The target is a large polyvalent protein-associated domain-containing protein from Lightbulbvirus, or possibly one domain of it: MKYNYMLLGRLQMDLDYYLGFGGRNEKHLFYSSIEEHIRETINLWKLLPVKPEWLRATKLIEYKNKALKN

The starting binder is an antibody Fv: VH: EVQLVQSGAEVKKPGASVKVSCKASGYTFTDHSMHWVRQAPGQGLEWIGGIYAENSYAKYRQKFQGRVTMTADTSTSTVYMELSSLRSEDTAVYYCARLGVEESGIRSGYFLDVWGQGTLVTVSS VL: DVQVTQSPSSLSASVGDRVTITCRSSQSISYADGFNLLSWYLHKPGKAPQLLIYEASTRASGVPDRFSGSGSGTDFTLTISSLQPEDFATYYCMQIGPSTITFGQGTKVEIK

This is the structural model for those sequences.
């Protein structure tokens, strides 16, 4: 279970980089595409029995909207 | 060995522009952003902005928005920073610095790991 | 915008002294259990800045053990356990966010 919280933190950090100084380059994402990375981040978050204080559902919606914008 | 080599010192008059170059070697240039940081005499370090080398996506500190332009040339692995409408307050040493990424296990960190030697820009009448 | 404030602005110390510098940010950027995008740099006149500490507490390669970093959230500390002659310099903390980088104002460590 501790591993899953650590992985979630990595996935969030990768999204912040993707949307910022990483220039939307998928090369630095843990998963191979932004679509997969967002999906896996949300799925992992849903799997957790106790949701982390440092990543709320509203932030996940924000990531999805910003990352998958046409 | 990762290296960032900057262009030489510049002396400019107020109202002019300056363009400083930063040539990168020893790493995959397109995998990193490059950042510009300056230090005016008697002052601390001040972030100006950064550019992702692969696609030239740039972000600037609000204070410099409208006066600074960053570009990247992937064929020469070189980043440029141009600062226009120079004032005496722009007298500073300008550094380029690479944003490093530590990818250890399931964690990643971001920091300015390699710095250029600095370029003195003097703005005087 | 994130504001970052260092304390003190300057200090005088002797070789062998323990030195503590603090860095406070106006808002927290933390990932999973104390993972923080805050780094520390050493800067000497005429030289490029040098990375000392990243992720709040991890020493960069080649940085001596006398340098240590700690803290999380908004409060961070750089400690030099036994000051050496080469450590007289100005020290900066840096916080990185998704689209901005903010340096503290610097702490000048001078010989007493």
């Amino acid at each position: 279970m501790k591993y899953n919280y650590m992985l979630l933190g990595r996935l969030q950090m990768d999204l912040d980089y993707y949307l910022g100084f990483g220039g939307r380059n998928e090369k630095h994402l843990f998963y191979s595409s932004i679509e997969e990375h967002i999906r896996e981040t949300i799925n992992l978050w849903k799997l957790l029995p106790v949701k982390p204080e440092w990543l709320r559902a509203t932030k996940l919606i924000e990531y999805k909207n910003k990352a998958l914008k046409n | 060995e990762v290296q960032l080599v900057q262009s030489g010192a510049e002396v400019k008059k107020p109202g002019a522009s300056v363009k400083v170059s930063c040539k990168a070697s020893g790493y995959t240039f397109t995998d990193h952003s490059m950042h510009w940081v300056r230090q005016a005499p008697g002052q601390g370090l001040e972030w100006i902005g950064g550019i992702y080398a692969e696609n030239s996506y740039a972000k600037y500190r609000q204070k410099f928005q409208g006066r600074v332009t960053m570009t990247a040339d992937t064929s020469t692995s070189t980043v440029y920073m141009e600062l226009s409408s120079l004032r005496s307050e722009d007298t500073a040493v300008y550094y380029c610095a690479r944003l490093g990424v530590e990818e250890s296990g399931i964690r990643s960190g971001y920091f300015l790991d390699v710095w250029g030697q600095g370029t003195l820009v003097t703005v005087s009448s | 915008d994130v504001q970052v404030t260092q304390s003190p602005s300057s200090l005088s110390a002797s070789v062998g002294d323990r030195v503590t510098i603090t860095c406070r940010s106006s808002q927290s950027i933390s990932y999973a259990d104390g993972f923080n995008l805050l780094s520390w740099y050493l800067h000497k006149p005429g030289k490029a800045p040098q990375l000392l500490i990243y992720e709040a507490s991890t020493r960069a390669s080649g940085v001596p053990d006398r340098f240590s970093g700690s803290g999380s959230g908004t409060d961070f500390t750089l400690t030099i356990s036994s000051l050496q002659p080469e450590d007289f310099a100005t020290y900066y903390c840096m916080q990185i966010g998704p689209s901005t980088i903010t340096f503290g104002q610097g702490t000048k460590v001078e010989i007493k």

The site is largely helical, running through target Met6, Arg10, Met13, Asp16 and Tyr17, then along a loop bearing Phe21, Gly22, Gly23 and Asn25 to Lys27 and His28. Both antibody chains surround Phe21, while CDR-L1 and CDR-H3 meet at Met13. Residues are numbered sequentially along each chain, not by an antibody convention. All structures and effects on binding described here are computed rather than measured. Each design is compared with the reference, the best design up to that point.

## Light-chain Ala32 to Met

With light-chain Ala32 changed to Met, the binder is predicted to hold the target about as tightly as the starting reference does. Alanine rests against target Trp54, and methionine keeps that contact while also reaching Met6. The added nonpolar contact brings no evident benefit, and alanine stays.

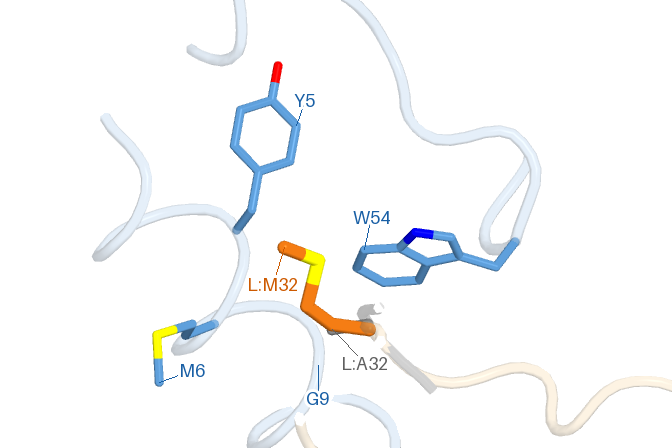
Light-chain Ala32 to Met, with the old side chain in gray, the new one in orange, and target Tyr5, Met6, Gly9 and Trp54 in blue. Only one of the repeated predictions is pictured each time, with dashes for its possible hydrogen bonds; a bond that most other predictions lack is treated as absent in the text.

## Heavy-chain Asp31 to Ser

Heavy-chain Asp31 to Ser is expected to lower affinity. This CDR-H1 aspartate lies against target Lys27, forms a salt bridge with it and makes a backbone hydrogen bond to His28. The variant cannot be placed reliably, so its contacts are unknown, but neutral serine could not replace the charge pairing. Aspartate is retained.

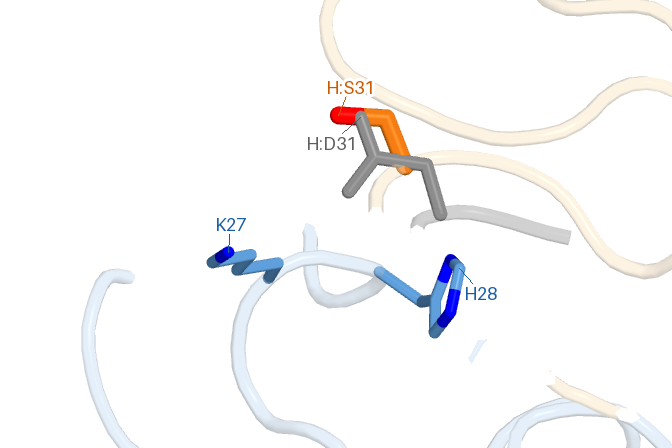
Heavy-chain Asp31 to Ser, beside target Lys27 and His28.

## Heavy-chain Ile106 to His

The prediction is that heavy-chain Ile106 to His weakens binding. Isoleucine, in CDR-H3, makes a nonpolar contact with target Met6, whereas the histidine variant yields no dependable arrangement of the complex. A larger, more polar ring may suit this surface poorly. The reference keeps isoleucine.

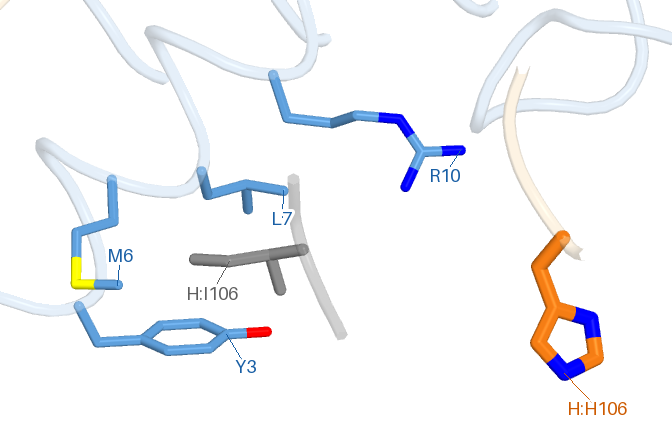
Heavy-chain Ile106 to His, laid onto the reference pose near target Tyr3, Met6, Leu7 and Arg10.

## Heavy-chain Gly100 to Tyr

After heavy-chain Gly100 to Tyr, the modelled binder holds the target more tightly than the reference does. Neither residue touches the target consistently. Elsewhere, however, heavy-chain Lys59 now meets target Gly20, and heavy-chain Ile106 reaches target Leu7. The effect may therefore be indirect, with the replacement of a flexible glycine steadying CDR-H3. Tyr100 is carried forward.

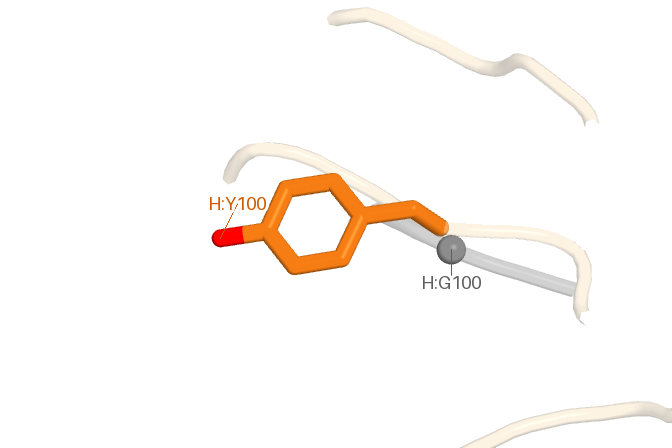
Heavy-chain Gly100 to Tyr, with no target residue near enough to be shown.

## Heavy-chain Tyr110 to Glu

Heavy-chain Tyr110 to Glu is expected to reduce affinity. Tyrosine lies against target Met13 and Tyr17 and hydrogen-bonds to the Met13 backbone. Glutamate keeps only the Tyr17 contact, and heavy-chain Ser108 also parts from target Arg10. A carboxylate is probably a poor substitute for an aromatic ring over this largely nonpolar patch, and tyrosine stays.

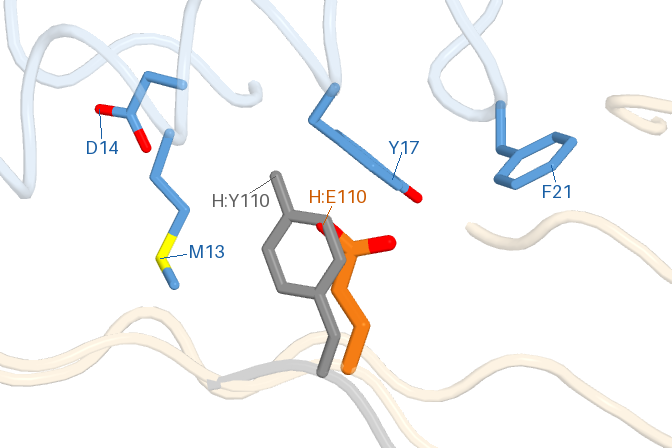
Heavy-chain Tyr110 to Glu, with target Met13, Asp14, Tyr17 and Phe21.

## Heavy-chain Glu103 to Thr

Weaker binding is predicted for heavy-chain Glu103 to Thr. In the reference, glutamate hydrogen-bonds to target His28. Threonine rests against His28 without that bond and makes a backbone hydrogen bond to target Arg10. These contacts apparently do not compensate for the reach or negative charge of glutamate, which is retained.

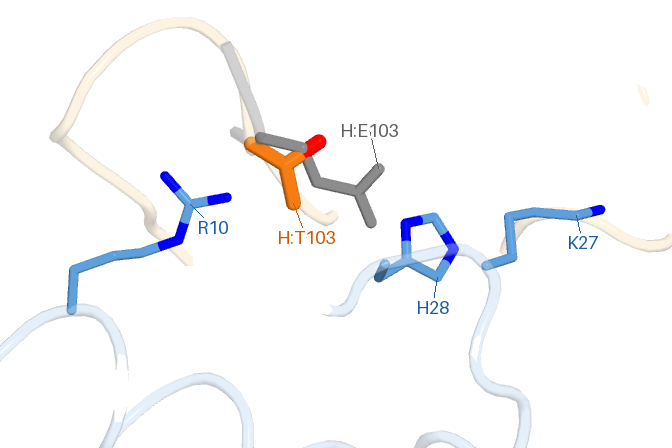
Heavy-chain Glu103 to Thr, near target Arg10, Lys27 and His28.

## Heavy-chain Tyr52 to Asn

Once heavy-chain Tyr52 becomes Asn, the binder is predicted to hold the target more loosely. The CDR-H2 tyrosine covers target Gly22, Gly23, Asn25 and His28 and hydrogen-bonds to Asn25 and His28. Asparagine bonds instead to the backbone of Phe21 and Gly22. Heavy-chain Glu54 also gains a salt bridge to target Lys27, and light-chain Pro98 a backbone hydrogen bond with target Phe21. A broad ring over the glycine-rich loop seems worth more than these polar gains, and tyrosine stays.

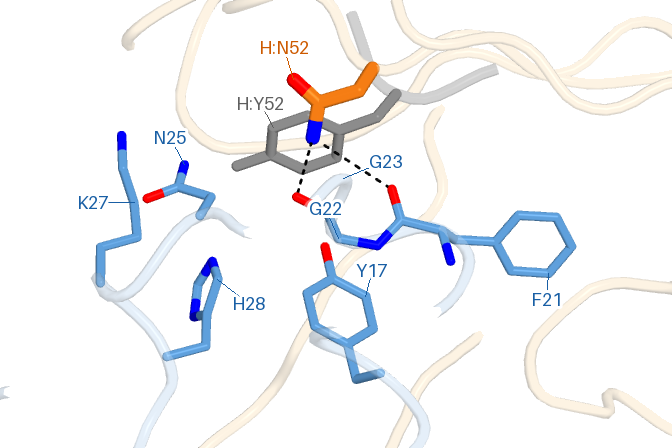
Heavy-chain Tyr52 to Asn, with target residues including Phe21, Gly22, Gly23, Asn25 and His28.

## Heavy-chain Ile106 to Pro

Heavy-chain Ile106 to Pro is expected to leave affinity essentially intact. Isoleucine in the current reference contacts target Tyr3, Met6 and Leu7. Proline only grazes Met6, and heavy-chain Ser108 loses its contact with target Arg10. Extensive packing here thus appears dispensable, suggesting that histidine was penalized for its size or polarity. The reference is unchanged.

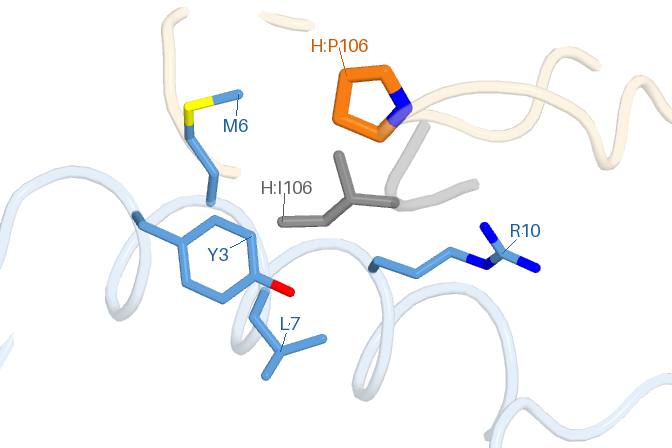
Heavy-chain Ile106 to Pro, beside target Tyr3, Met6, Leu7 and Arg10.

## Light-chain Tyr31 to Leu

The prediction is that light-chain Tyr31 to Leu weakens binding greatly. This CDR-L1 tyrosine lies along target Gln12, Met13 and Asp16, hydrogen-bonds to Asp16 and makes a backbone hydrogen bond to target Trp54. No trustworthy pose emerges for the variant. Leucine has neither the flat ring nor the hydroxyl, and either loss could contribute. Tyrosine is retained.

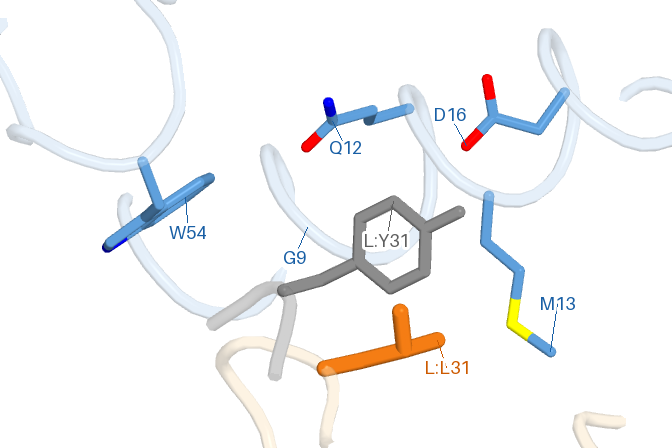
Light-chain Tyr31 to Leu, with target Gly9, Gln12, Met13, Asp16 and Trp54.

## Light-chain Asp33 to Trp

After light-chain Asp33 to Trp, the modelled hold on the target is looser than in the reference. Aspartate has no persistent target contact. Tryptophan reaches target Met6, but heavy-chain Lys59 loses touch with target Gly20. The bulky ring may shift how the antibody sits, or the missing charge may matter. Aspartate stays.

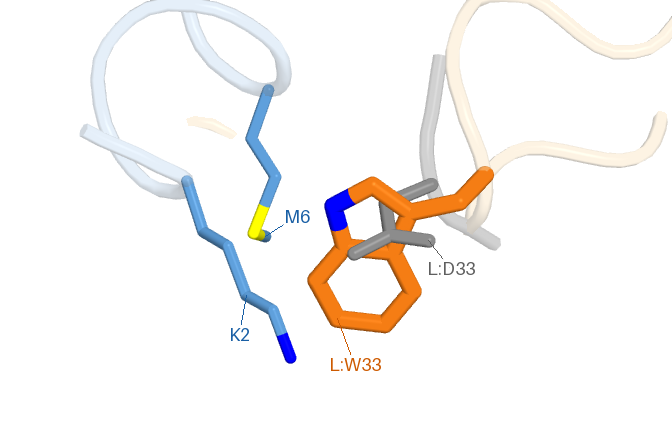
Light-chain Asp33 to Trp, near target Lys2 and Met6.

## Heavy-chain His35 to Phe

Heavy-chain His35 to Phe is expected to lower affinity. Both rings press against target Phe21, and the variant adds a hydrogen bond from heavy-chain Ser33 to the Phe21 backbone, so the contacts do not explain the loss. The smaller, polar histidine may fit the pocket better, and it is kept.

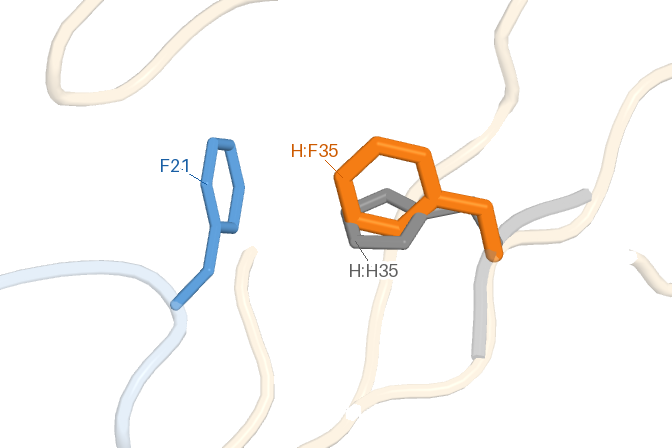
Heavy-chain His35 to Phe, beside target Phe21.

## Light-chain Asp33 to Glu

Binding is predicted to be about the same with light-chain Asp33 to Glu. Neither acid makes a lasting contact with the target. Unlike tryptophan, glutamate preserves the charge and adds little bulk, which may be why it is tolerated. The reference keeps aspartate.

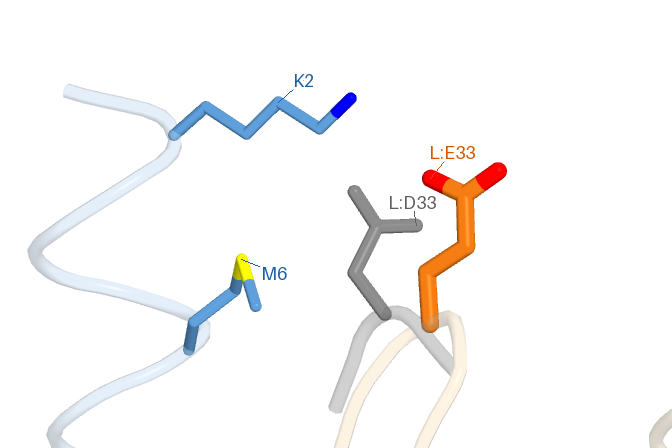
Light-chain Asp33 to Glu, with target Lys2 and Met6.

## Heavy-chain Ser108 to Lys

With heavy-chain Ser108 changed to Lys, the binder is predicted to grip the target more tightly. Serine contacts only target Arg10. Lysine keeps that contact, extends to Met13, forms a salt bridge with Asp14 and hydrogen-bonds to the His28 backbone. Its positive charge sits close to that of Arg10, and heavy-chain Glu103 gives up its hydrogen bond to target His28, but the new interactions apparently outweigh these costs. Lys108 joins Tyr100 in the reference.

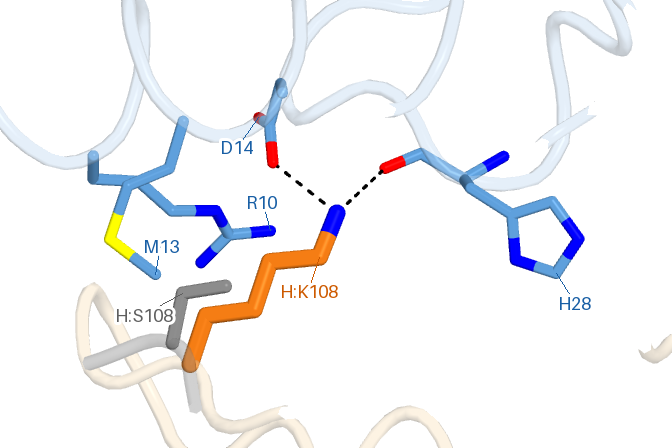
Heavy-chain Ser108 to Lys, among target Arg10, Met13, Asp14 and His28.

## Heavy-chain Glu54 to Asn

Heavy-chain Glu54 to Asn is expected to reduce affinity. Glutamate hydrogen-bonds to target Asn25, whereas the shorter, neutral asparagine finds no stable partner on the target. Heavy-chain Val101 gains a contact with target His28, while heavy-chain Lys59 loses its contact with target Gly20. The cost could lie in this wider rearrangement and cannot be assigned to the hydrogen bond alone. Glutamate stays.

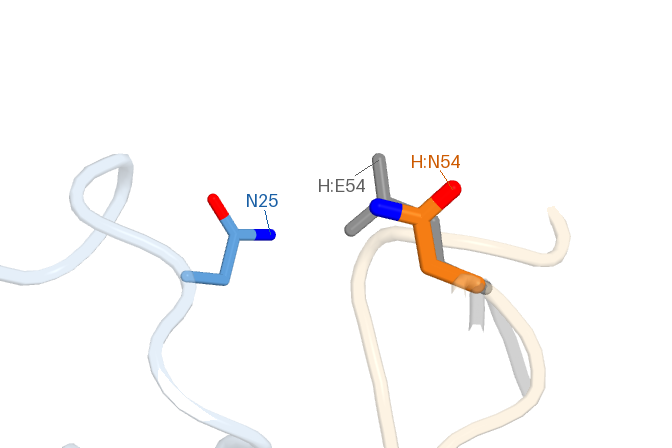
Heavy-chain Glu54 to Asn, beside target Asn25.

## Light-chain Ala32 to Val

The prediction is that light-chain Ala32 to Val leaves binding much as it was. Both residues rest on target Trp54. Heavy-chain Tyr52 gains contact with target His28, while packing is lost between heavy-chain Asp31 and target Lys27, heavy-chain Ile106 and target Phe30, and light-chain Leu37 and target Met13. As with methionine, extra nonpolar bulk offers no apparent advantage, and alanine is retained.

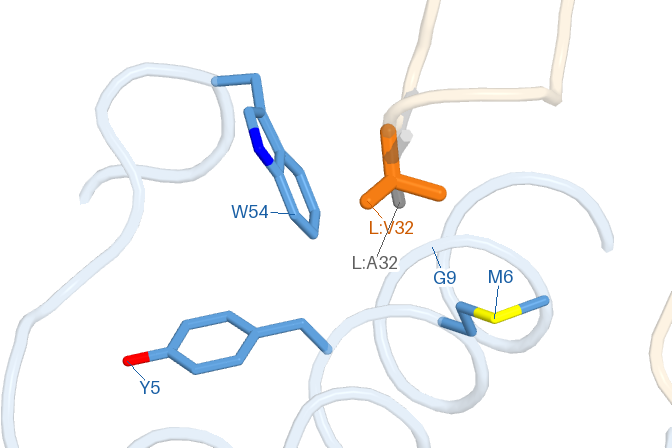
Light-chain Ala32 to Val, near target Tyr5, Met6, Gly9 and Trp54.

## Heavy-chain Tyr57 to Asp

After heavy-chain Tyr57 to Asp, the modelled binder holds the target more tightly than the reference does. Either residue contacts target Gly23, and the differences appear nearby in CDR-H2: Tyr52 gains contact with target His28, and Lys59 hydrogen-bonds to the backbone of target Gly20. The smaller aspartate may let the loop settle closer, or its charge may help orient Lys59. Asp57 is carried forward.

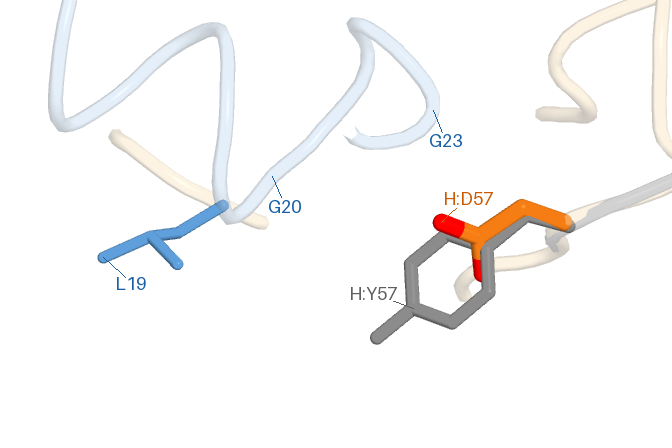
Heavy-chain Tyr57 to Asp, with target Leu19, Gly20 and Gly23.

## Heavy-chain Glu54 to Leu

Heavy-chain Glu54 to Leu is expected to leave affinity about the same. Leucine merely brushes target Asn25, to which glutamate hydrogen-bonds, and light-chain Tyr31 loses its backbone hydrogen bond to target Trp54. Neither the charge nor the Asn25 bond therefore seems essential, at least with heavy-chain Asp57 present. The local contacts do not explain why leucine is tolerated when asparagine is not. Glutamate stays.

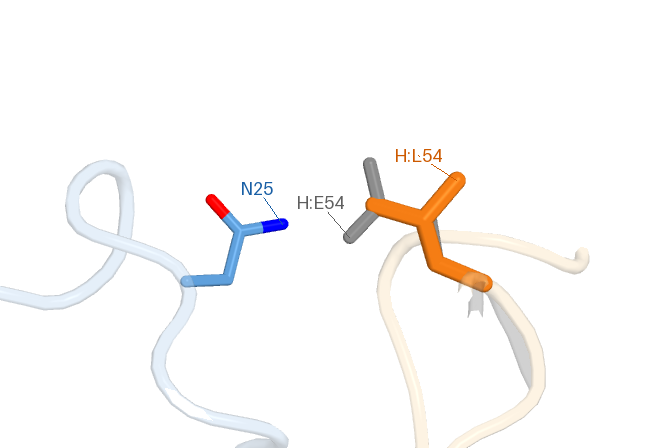
Heavy-chain Glu54 to Leu, beside target Asn25.

## The final design and the target's preferences

The best design of the series combines the heavy-chain substitutions Tyr57 to Asp, Gly100 to Tyr and Ser108 to Lys. It is predicted to bind far better than the starting design, and its interface is modelled with confidence.

Its sequence is: VH: EVQLVQSGAEVKKPGASVKVSCKASGYTFTDHSMHWVRQAPGQGLEWIGGIYAENSDAKYRQKFQGRVTMTADTSTSTVYMELSSLRSEDTAVYYCARLYVEESGIRKGYFLDVWGQGTLVTVSS VL: DVQVTQSPSSLSASVGDRVTITCRSSQSISYADGFNLLSWYLHKPGKAPQLLIYEASTRASGVPDRFSGSGSGTDFTLTISSLQPEDFATYYCMQIGPSTITFGQGTKVEIK

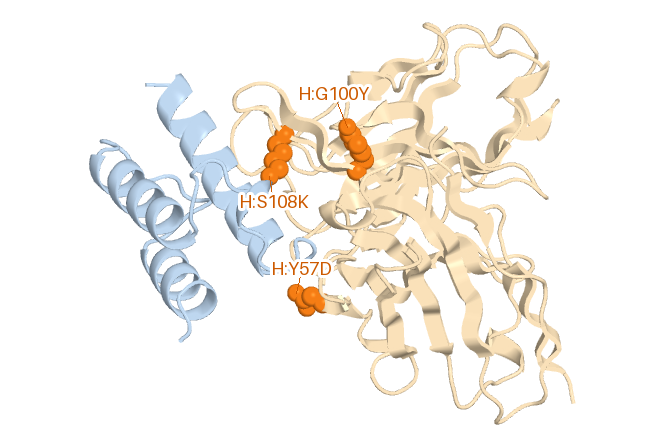
The whole final complex, with the target in pale blue, the binder in pale orange and the side chains that differ from the start as orange spheres.

The predictions favor an interface carried by tyrosines: light-chain Tyr31 against target Met13 and Asp16, heavy-chain Tyr110 over target Met13 and Tyr17, and heavy-chain Tyr52 across the target's glycine-rich loop. Replacing light-chain Tyr31 has the largest predicted cost. Target Phe21 remains enclosed by heavy-chain His35, Trp47, Lys59 and Leu99 and light-chain Ile96 and Ile101, with histidine preferred to phenylalanine at position 35.

Around this core, the predictions favor complementary charges on the heavy chain: Asp31 for target Lys27, Lys108 for target Asp14, and Glu103, which in the final complex pairs with target Arg10. They also favor heavy-chain Tyr100 and Asp57, which seem to act through other residues; each is accompanied by a new interaction between heavy-chain Lys59 and target Gly20.

There is some latitude at light-chain position 32, which accepts alanine, valine or methionine, and at heavy-chain position 106, which accepts isoleucine or proline. The predictions disfavor histidine at the latter position, asparagine at heavy-chain position 54 and tryptophan in place of an acid at light-chain position 33. Above all, they disfavor trading the core tyrosines or the paired acids for smaller side chains, even where new contacts appear in exchange.